# A minibinder for an RlpA-like double-psi barrel

A glutamate on one strand of the barrel, with aspartates close by, gives this site its acidic character. The target is an RlpA-like protein double-psi beta-barrel domain-containing protein from Pentapetalae, and the binder has 84 residues. Every structure and binding effect here is computed, and nothing has been measured.

Target sequence (possibly one domain of the protein): MKWSSVEAQTCNPSGKIRGKNAPPRQCNKENDSDCCVDGKLYPTYKCSPPVSSHTKATLTINSFEKGGDGGAPSECDNKYHPDNTHVVALSSGWFNNGGRCLNYITIYGNGKSVKAKVVDECDSTMGCDIDHDYQPPCPNNIVDASKAAWEALGVPESEWGGLDIYWSDA

Starting binder: SLADKGLSEEELRALVDKGTYKLLVKYAHRIMLEVKDKNLNEEEFNKKVEAKKAWMRSLGFTELQVGVFEALARKRFKKVMAKR

In silico complex, binder last:
Amino acid sequence: MKWSSVEAQTCNPSGKIRGKNAPPRQCNKENDSDCCVDGKLYPTYKCSPPVSSHTKATLTINSFEKGGDGGAPSECDNKYHPDNTHVVALSSGWFNNGGRCLNYITIYGNGKSVKAKVVDECDSTMGCDIDHDYQPPCPNNIVDASKAAWEALGVPESEWGGLDIYWSDA
Amino acid sequence: SLADKGLSEEELRALVDKGTYKLLVKYAHRIMLEVKDKNLNEEEFNKKVEAKKAWMRSLGFTELQVGVFEALARKRFKKVMAKR
């Protein structure tokens, strides 16, 4: 007999992709160290760690505004979002093929919490192509949050970009 | 339907802005990953496309955007099937 929640606890890579240098102006290495490295192998994931009332994740930072390196509009609503709104992208397994679109999560970090709306995917299933601005696949455990979400957690600006956090469905 | 008009991907791209087109291509690409991974047949592919169209509508996408997505997905599916 299968236990659906127990099966989700094993999350192995789904494969690897080989990085290649972006065509000119399609990934700006000078402003973004996240461009794929030619020849490097990047793991892909179709799943994420199991969701609980305290799901461990890494908080990263992203701008969801229309801008120079912003890419496509947010997947959930085909819109860009201002930096002063509490919005996030989730790794593919947690994004759940859009199942969390426009839902709220609660992020716990730095001794504080913030509710943020899920608007986009941090795609862990592919990368290093035109659809992903030649950036590597997202890791499988990411909450990629707006500036406003980082500010609401009270994180000093010098420490933005990486923080161990927990999150829950709101 | 837009899918029945035989438009090229370049012609489809012209119907929406660049950012939107990238998103619709991503949606079509995601379905084609499953088609290749699971060796889906046309009936299974059609079910995936209709489910995605319904999801897009529930999130406020326009019929033009839904149509461009569908046309992209079906063109790519046809290409994969021709290789089998």

The binder's helix 2 lies along the acidic surface, while helix 3 and the following loop meet the target around its Cys76 and Asn78. Each variant is compared with the parent sequence, meaning the best design so far.

## Helix 2 and the acidic cluster

R30L makes the binder less likely to bind, by the model. The parent's Arg30 forms salt bridges with the target's Glu121 and Asp123, and with leucine there is no reliable placement of the binder. Leucine presumably fails to replace that pairing because it offers carboxylates neither charge nor hydrogen bonds.

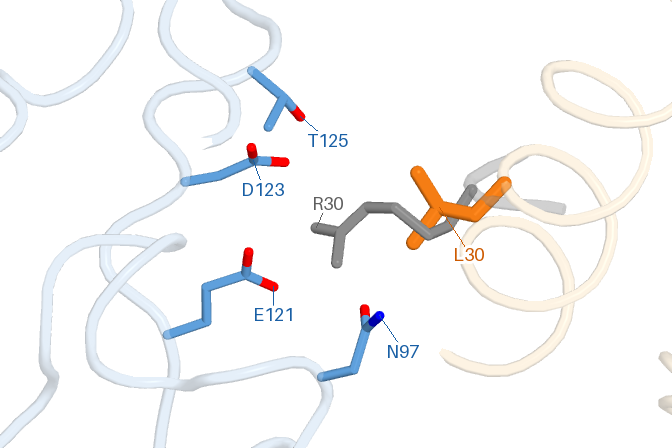
R30L near the target's Glu121 and Asp123, with the old side chain gray, the new one orange and target residues blue. Dashes in these pictures mark polar contacts in a single prediction; the discussion ignores those that don't recur across predictions.

R30M together with L33I also lowers the modelled chance of binding, and the docking is again uncertain. Methionine is long and flexible but cannot keep Arg30's salt bridges. The binder's Leu33 only grazes the target's Thr125 and Met126, so the lost charge is the likelier culprit, though the mutations are not separated.

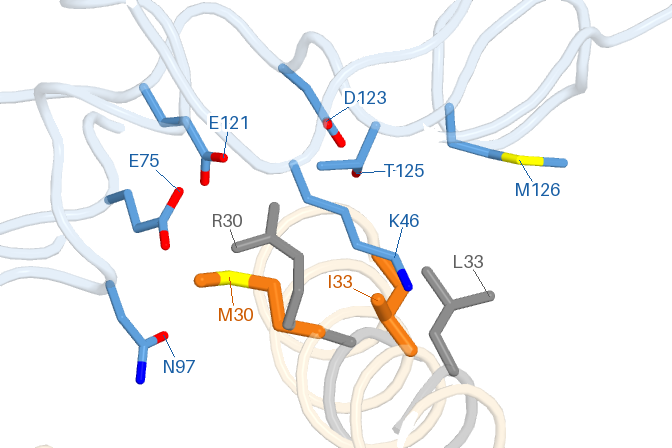
R30M and L33I with the target's Glu121, Asp123, Thr125 and Met126.

With L33R, the model finds binding far more likely, and this becomes the parent sequence. Arg33 rests against the target's Met126, and the binder's Lys26 and His29 pick up the target's Asp131. Meanwhile, the binder's Lys22 and Asp37 lose their salt bridges to Asp133 and Lys46. Extra positive charge plausibly suits this surface, although Arg33 makes no salt bridge in this pose.

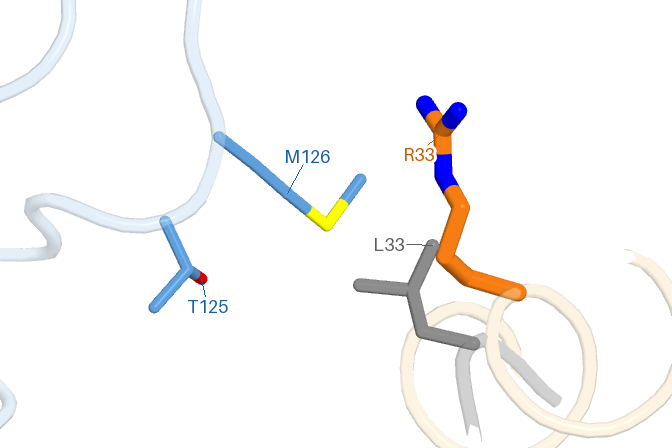
L33R beside the target's Thr125 and Met126.

R33I leaves the binder far less likely to bind, by the model. Arginine's contact with the target's Met126 gives way to a complex with no dependable arrangement. Even beside a methionine, a short hydrophobic side chain appears to be a poor substitute.

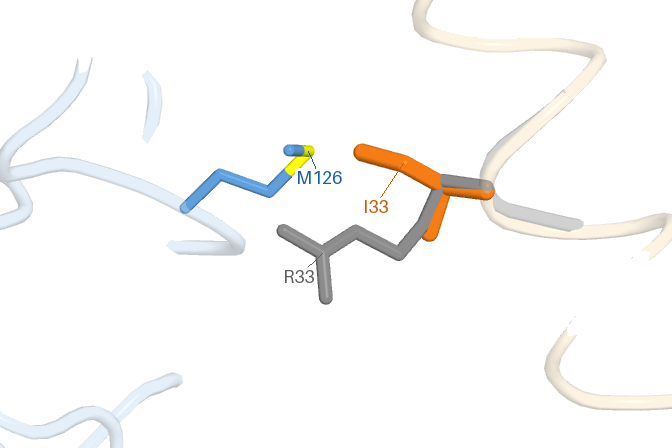
R33I near the target's Met126, with the variant laid onto the parent's pose.

## Helix 3 and both sides of helix 2

Combining W55Y and F61Y makes predicted binding much less likely. The binder's Trp55 lies against the target's Gly98 and Cys101, whereas the smaller Tyr55 just brushes Cys76. Tyr61 keeps Phe61's contact with the target's Asn78 but not with Asp77. The pose moves, and the binder's Thr20 lets go of Asn78. Losing the broad indole may matter, but either mutation could be responsible.

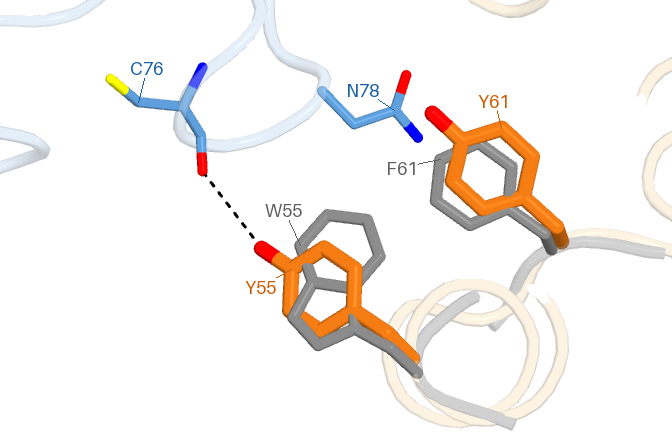
W55Y and F61Y by the target's Cys76 and Asn78, with the old binder laid onto the new pose.

For R33F, the computed likelihood of binding drops sharply. The ring hardly reaches the target's Met126, and the binder's Lys26 and His29 no longer lie against Asp131, although its Asp37 recovers the salt bridge to Lys46. Bulk alone does not seem to supply what arginine does.

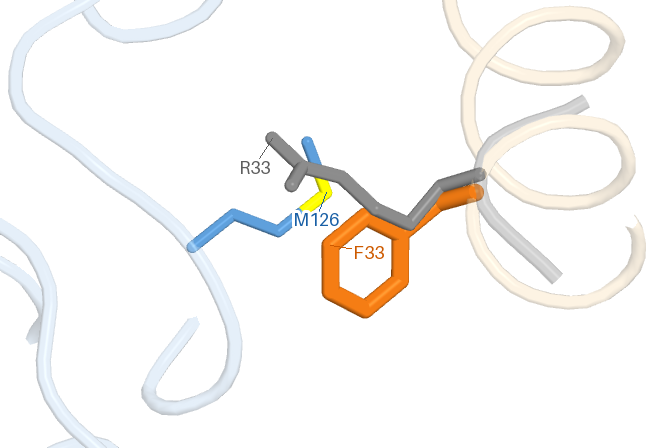
R33F next to the target's Met126.

K26R is less likely to bind than the parent, by the model. Lys26 sits against the target's Asp131, while Arg26 only skims Ala72, Glu75 and Asp131. The charge is unchanged, so the broader guanidinium group may simply fit less well.

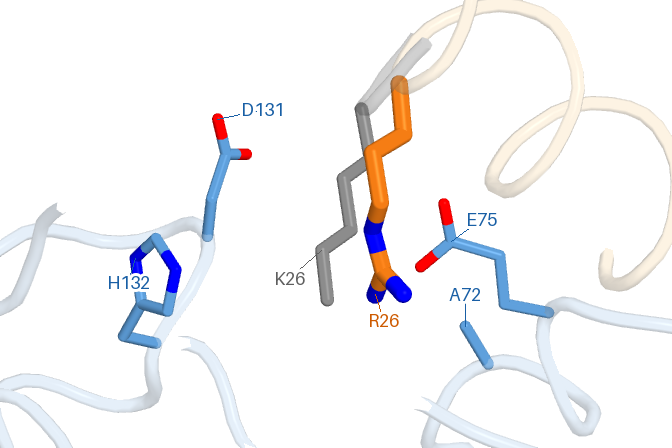
K26R among the target's Ala72, Glu75, Asp131 and His132.

L23Q cuts the modelled chance of binding steeply. Leu23 nestles against the target's Glu75 and Asn78, and the glutamine variant has no trustworthy pose. Polar residues still have carbon surfaces to cover, which leucine probably does better than an amide.

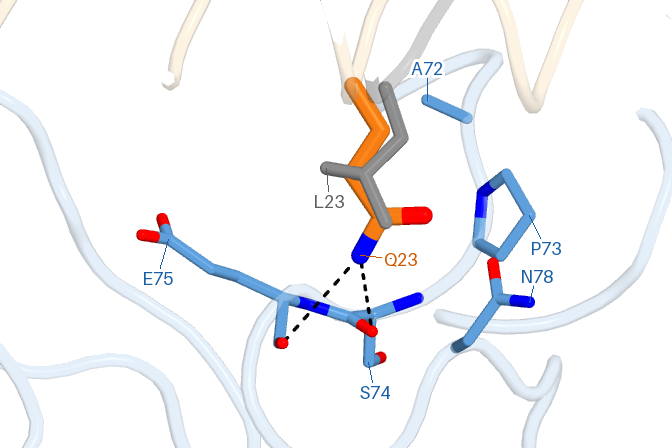
L23Q along the target's Pro73, Glu75 and Asn78.

The model rates R33V far less likely to bind. Without Arg33 against the target's Met126, it cannot settle on a placement. Like isoleucine, valine is uncharged, short and beta-branched, the last trait also being unfavorable in a helix.

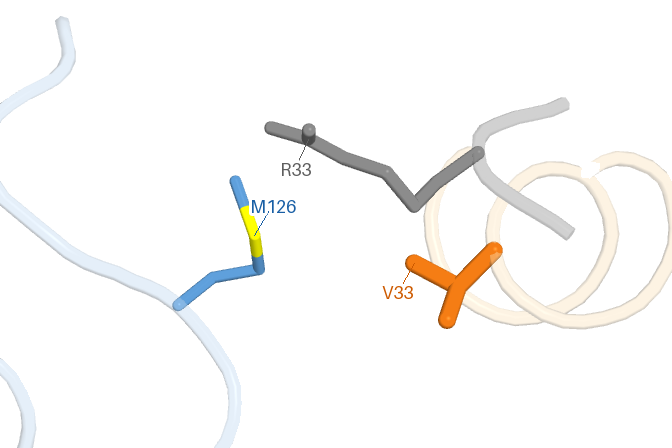
R33V near the target's Met126.

R30D, too, comes out much less likely to bind in the model. A carboxylate replaces the arginine that pairs with the target's Glu121 and Asp123, and no convincing complex emerges. Attraction has probably turned into repulsion.

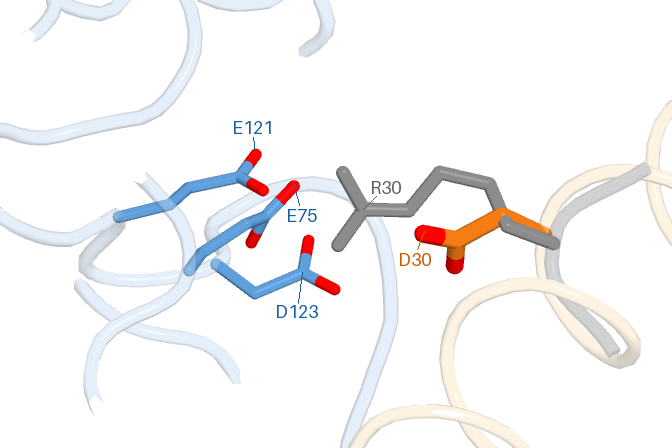
R30D with the target's Glu75, Glu121 and Asp123.

## Position 59 and the face of helix 2

L59I raises the predicted likelihood of binding and is carried forward. Leu59 contacts the target's Cys76, Cys101 and Leu102, whereas Ile59 leans on Asp77 in a shifted pose. The binder's Lys22 regains Asp133, Leu23 reaches Pro73 and Val25 meets Asp131, while Thr20 leaves Asn78. Arg33 now forms salt bridges with the target's Glu121 and Asp123. The gain may owe more to this repositioning than to isoleucine's own contact.

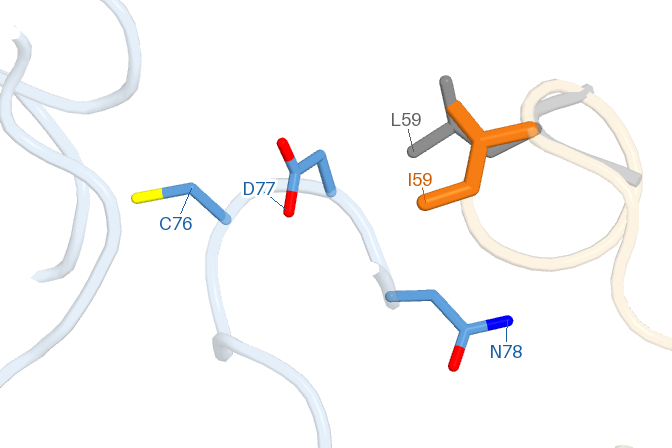
L59I by the target's Cys76, Asp77 and Asn78, with the old binder laid onto the new pose.

Y27R is far less likely to bind, by the model. Tyr27 lies against the target's Glu75 and hydrogen bonds to its backbone, and with arginine the binder has no well-defined position. This spot apparently values the flat ring over another positive charge.

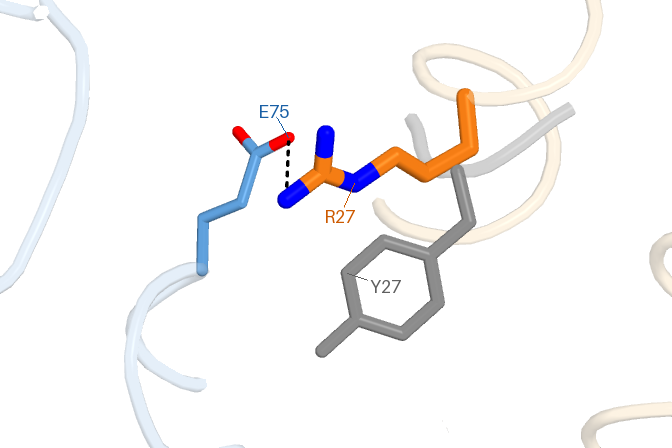
Y27R beside the target's Glu75.

Pairing R33M with I59L brings a large fall in the computed chance of binding. Met33 still touches the target's Thr125 but gives up arginine's hydrogen bond to it and the salt bridges to Glu121 and Asp123. Leu59 trades Asp77 for a glancing contact with Cys76. The binder's Lys26 and Arg76 also lose salt bridges, to Asp120 and Asp131 respectively. Given the other results at position 33, methionine is the main suspect, though it is not tested alone.

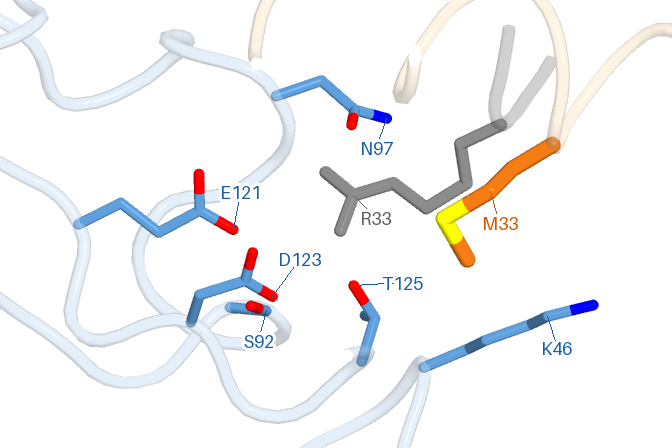
R33M with the target's Glu121, Asp123 and Thr125.

I59L with F61Q is more likely to bind, by the model, and becomes the parent sequence. Leu59 keeps the contact with the target's Asp77, and Gln61 keeps the one with Asn78. The binder's Arg30 gains a hydrogen bond to Asn97, while Tyr27 and Arg33 lose theirs to the Glu75 backbone and Thr125. Glutamine may suit this polar edge, but the contacts do not clearly explain the gain, and neither mutation can take sole credit.

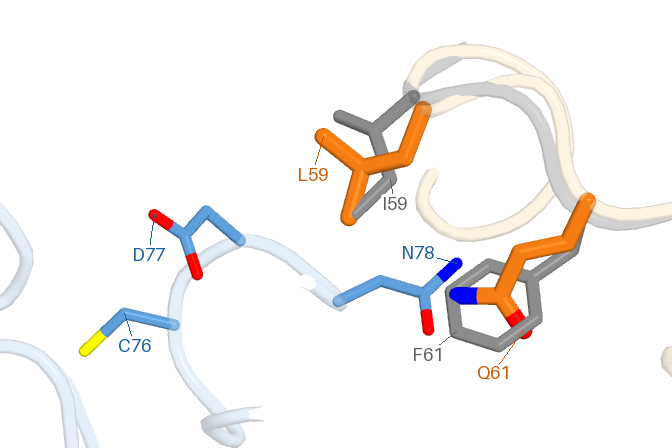
I59L and F61Q along the target's Cys76, Asp77 and Asn78.

When K22E is joined by L59I, modelled binding becomes far less likely. Lys22's salt bridge with the target's Asp133 is replaced by a close approach of like charges, while position 59 stays on Asp77. The hydrogen bonds from the binder's Tyr27 and Arg33 return without rescuing it. Repulsion is the probable cause, since an earlier parent manages without this salt bridge and another carries Ile59.

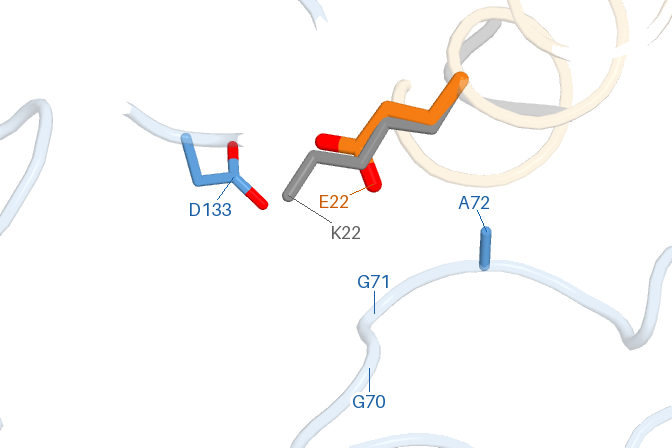
K22E near the target's Gly70, Ala72 and Asp133.

R30H reduces the chance of binding, according to the model. Arg30 forms salt bridges with the target's Glu75 and Glu121, lies against Phe95 and hydrogen bonds to Asn97. His30 keeps Phe95 and hydrogen bonds to the glutamates, but loses Asn97. Being shorter and mostly neutral, histidine seems only a partial stand-in.

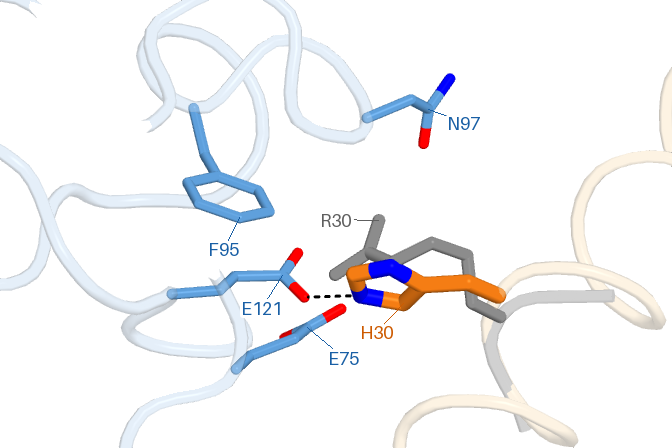
R30H among the target's Glu75, Phe95, Asn97 and Glu121.

K26Y yields a variant the model considers much less likely to bind. Tyr26 contacts the target's Glu75, Glu121 and Asp123 and hydrogen bonds to Glu121, but Lys26's salt bridge to Asp120 is gone. The binder's Arg30 also loses its hydrogen bond to Asn97, and Trp55 comes off Cys76. The ring's new contacts apparently cannot make up for a slim, charged side chain.

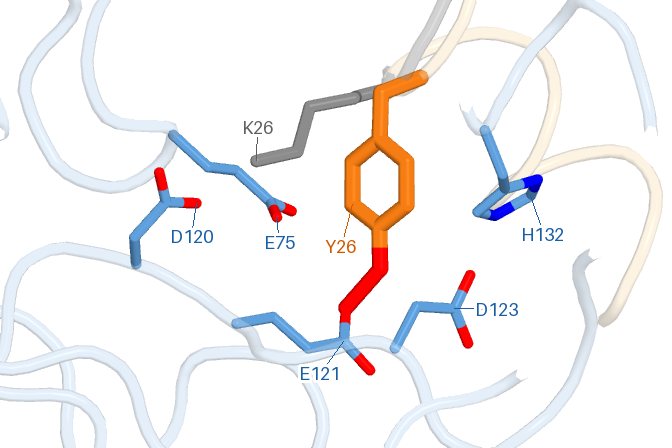
K26Y with the target's Glu75, Asp120, Glu121 and Asp123.

## The whole interface

The best design overall is the I59L and F61Q variant. With position 59 back to leucine, it differs from the start only by L33R and F61Q. By the model, it is far more likely to bind than the starting binder, and its interface is predicted with confidence.

Final binder: SLADKGLSEEELRALVDKGTYKLLVKYAHRIMREVKDKNLNEEEFNKKVEAKKAWMRSLGQTELQVGVFEALARKRFKKVMAKR

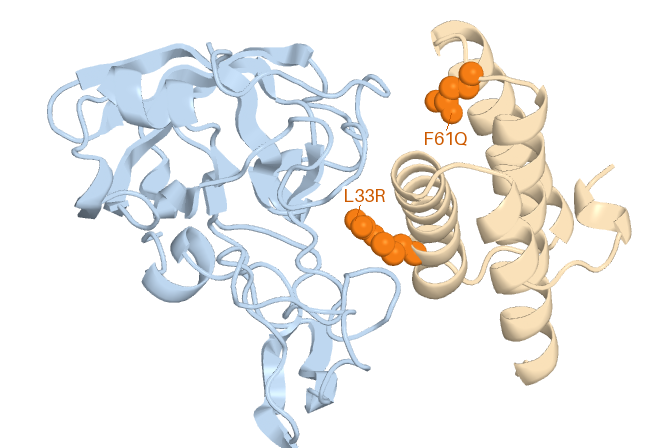
The final complex, with the target pale blue, the binder pale orange and side chains that differ from the start as orange spheres.

The predictions favor a stripe of positive charge along the binder's helix 2. Arg30 pairs with the target's Glu75 and Glu121, Arg33 with Glu121 and Asp123, Lys26 with Asp120, and Lys22 with Asp133. Arginine is preferred to everything else tried at positions 30 and 33, and lysine to both arginine and tyrosine at 26.

Beside that stripe, the model favors the binder's Leu23 and Tyr27 covering the target's loop around Glu75. At the edge, it supports keeping Trp55 by the target's Cys76, leucine or isoleucine at 59 by Asp77, and Gln61 by Asn78, though the evidence for 55 and 61 comes only from paired mutations. The predictions argue against acidic side chains at binder positions 22 and 30, hydrophobic ones at 30 and 33, and replacing Leu23 with glutamine or Tyr27 with arginine.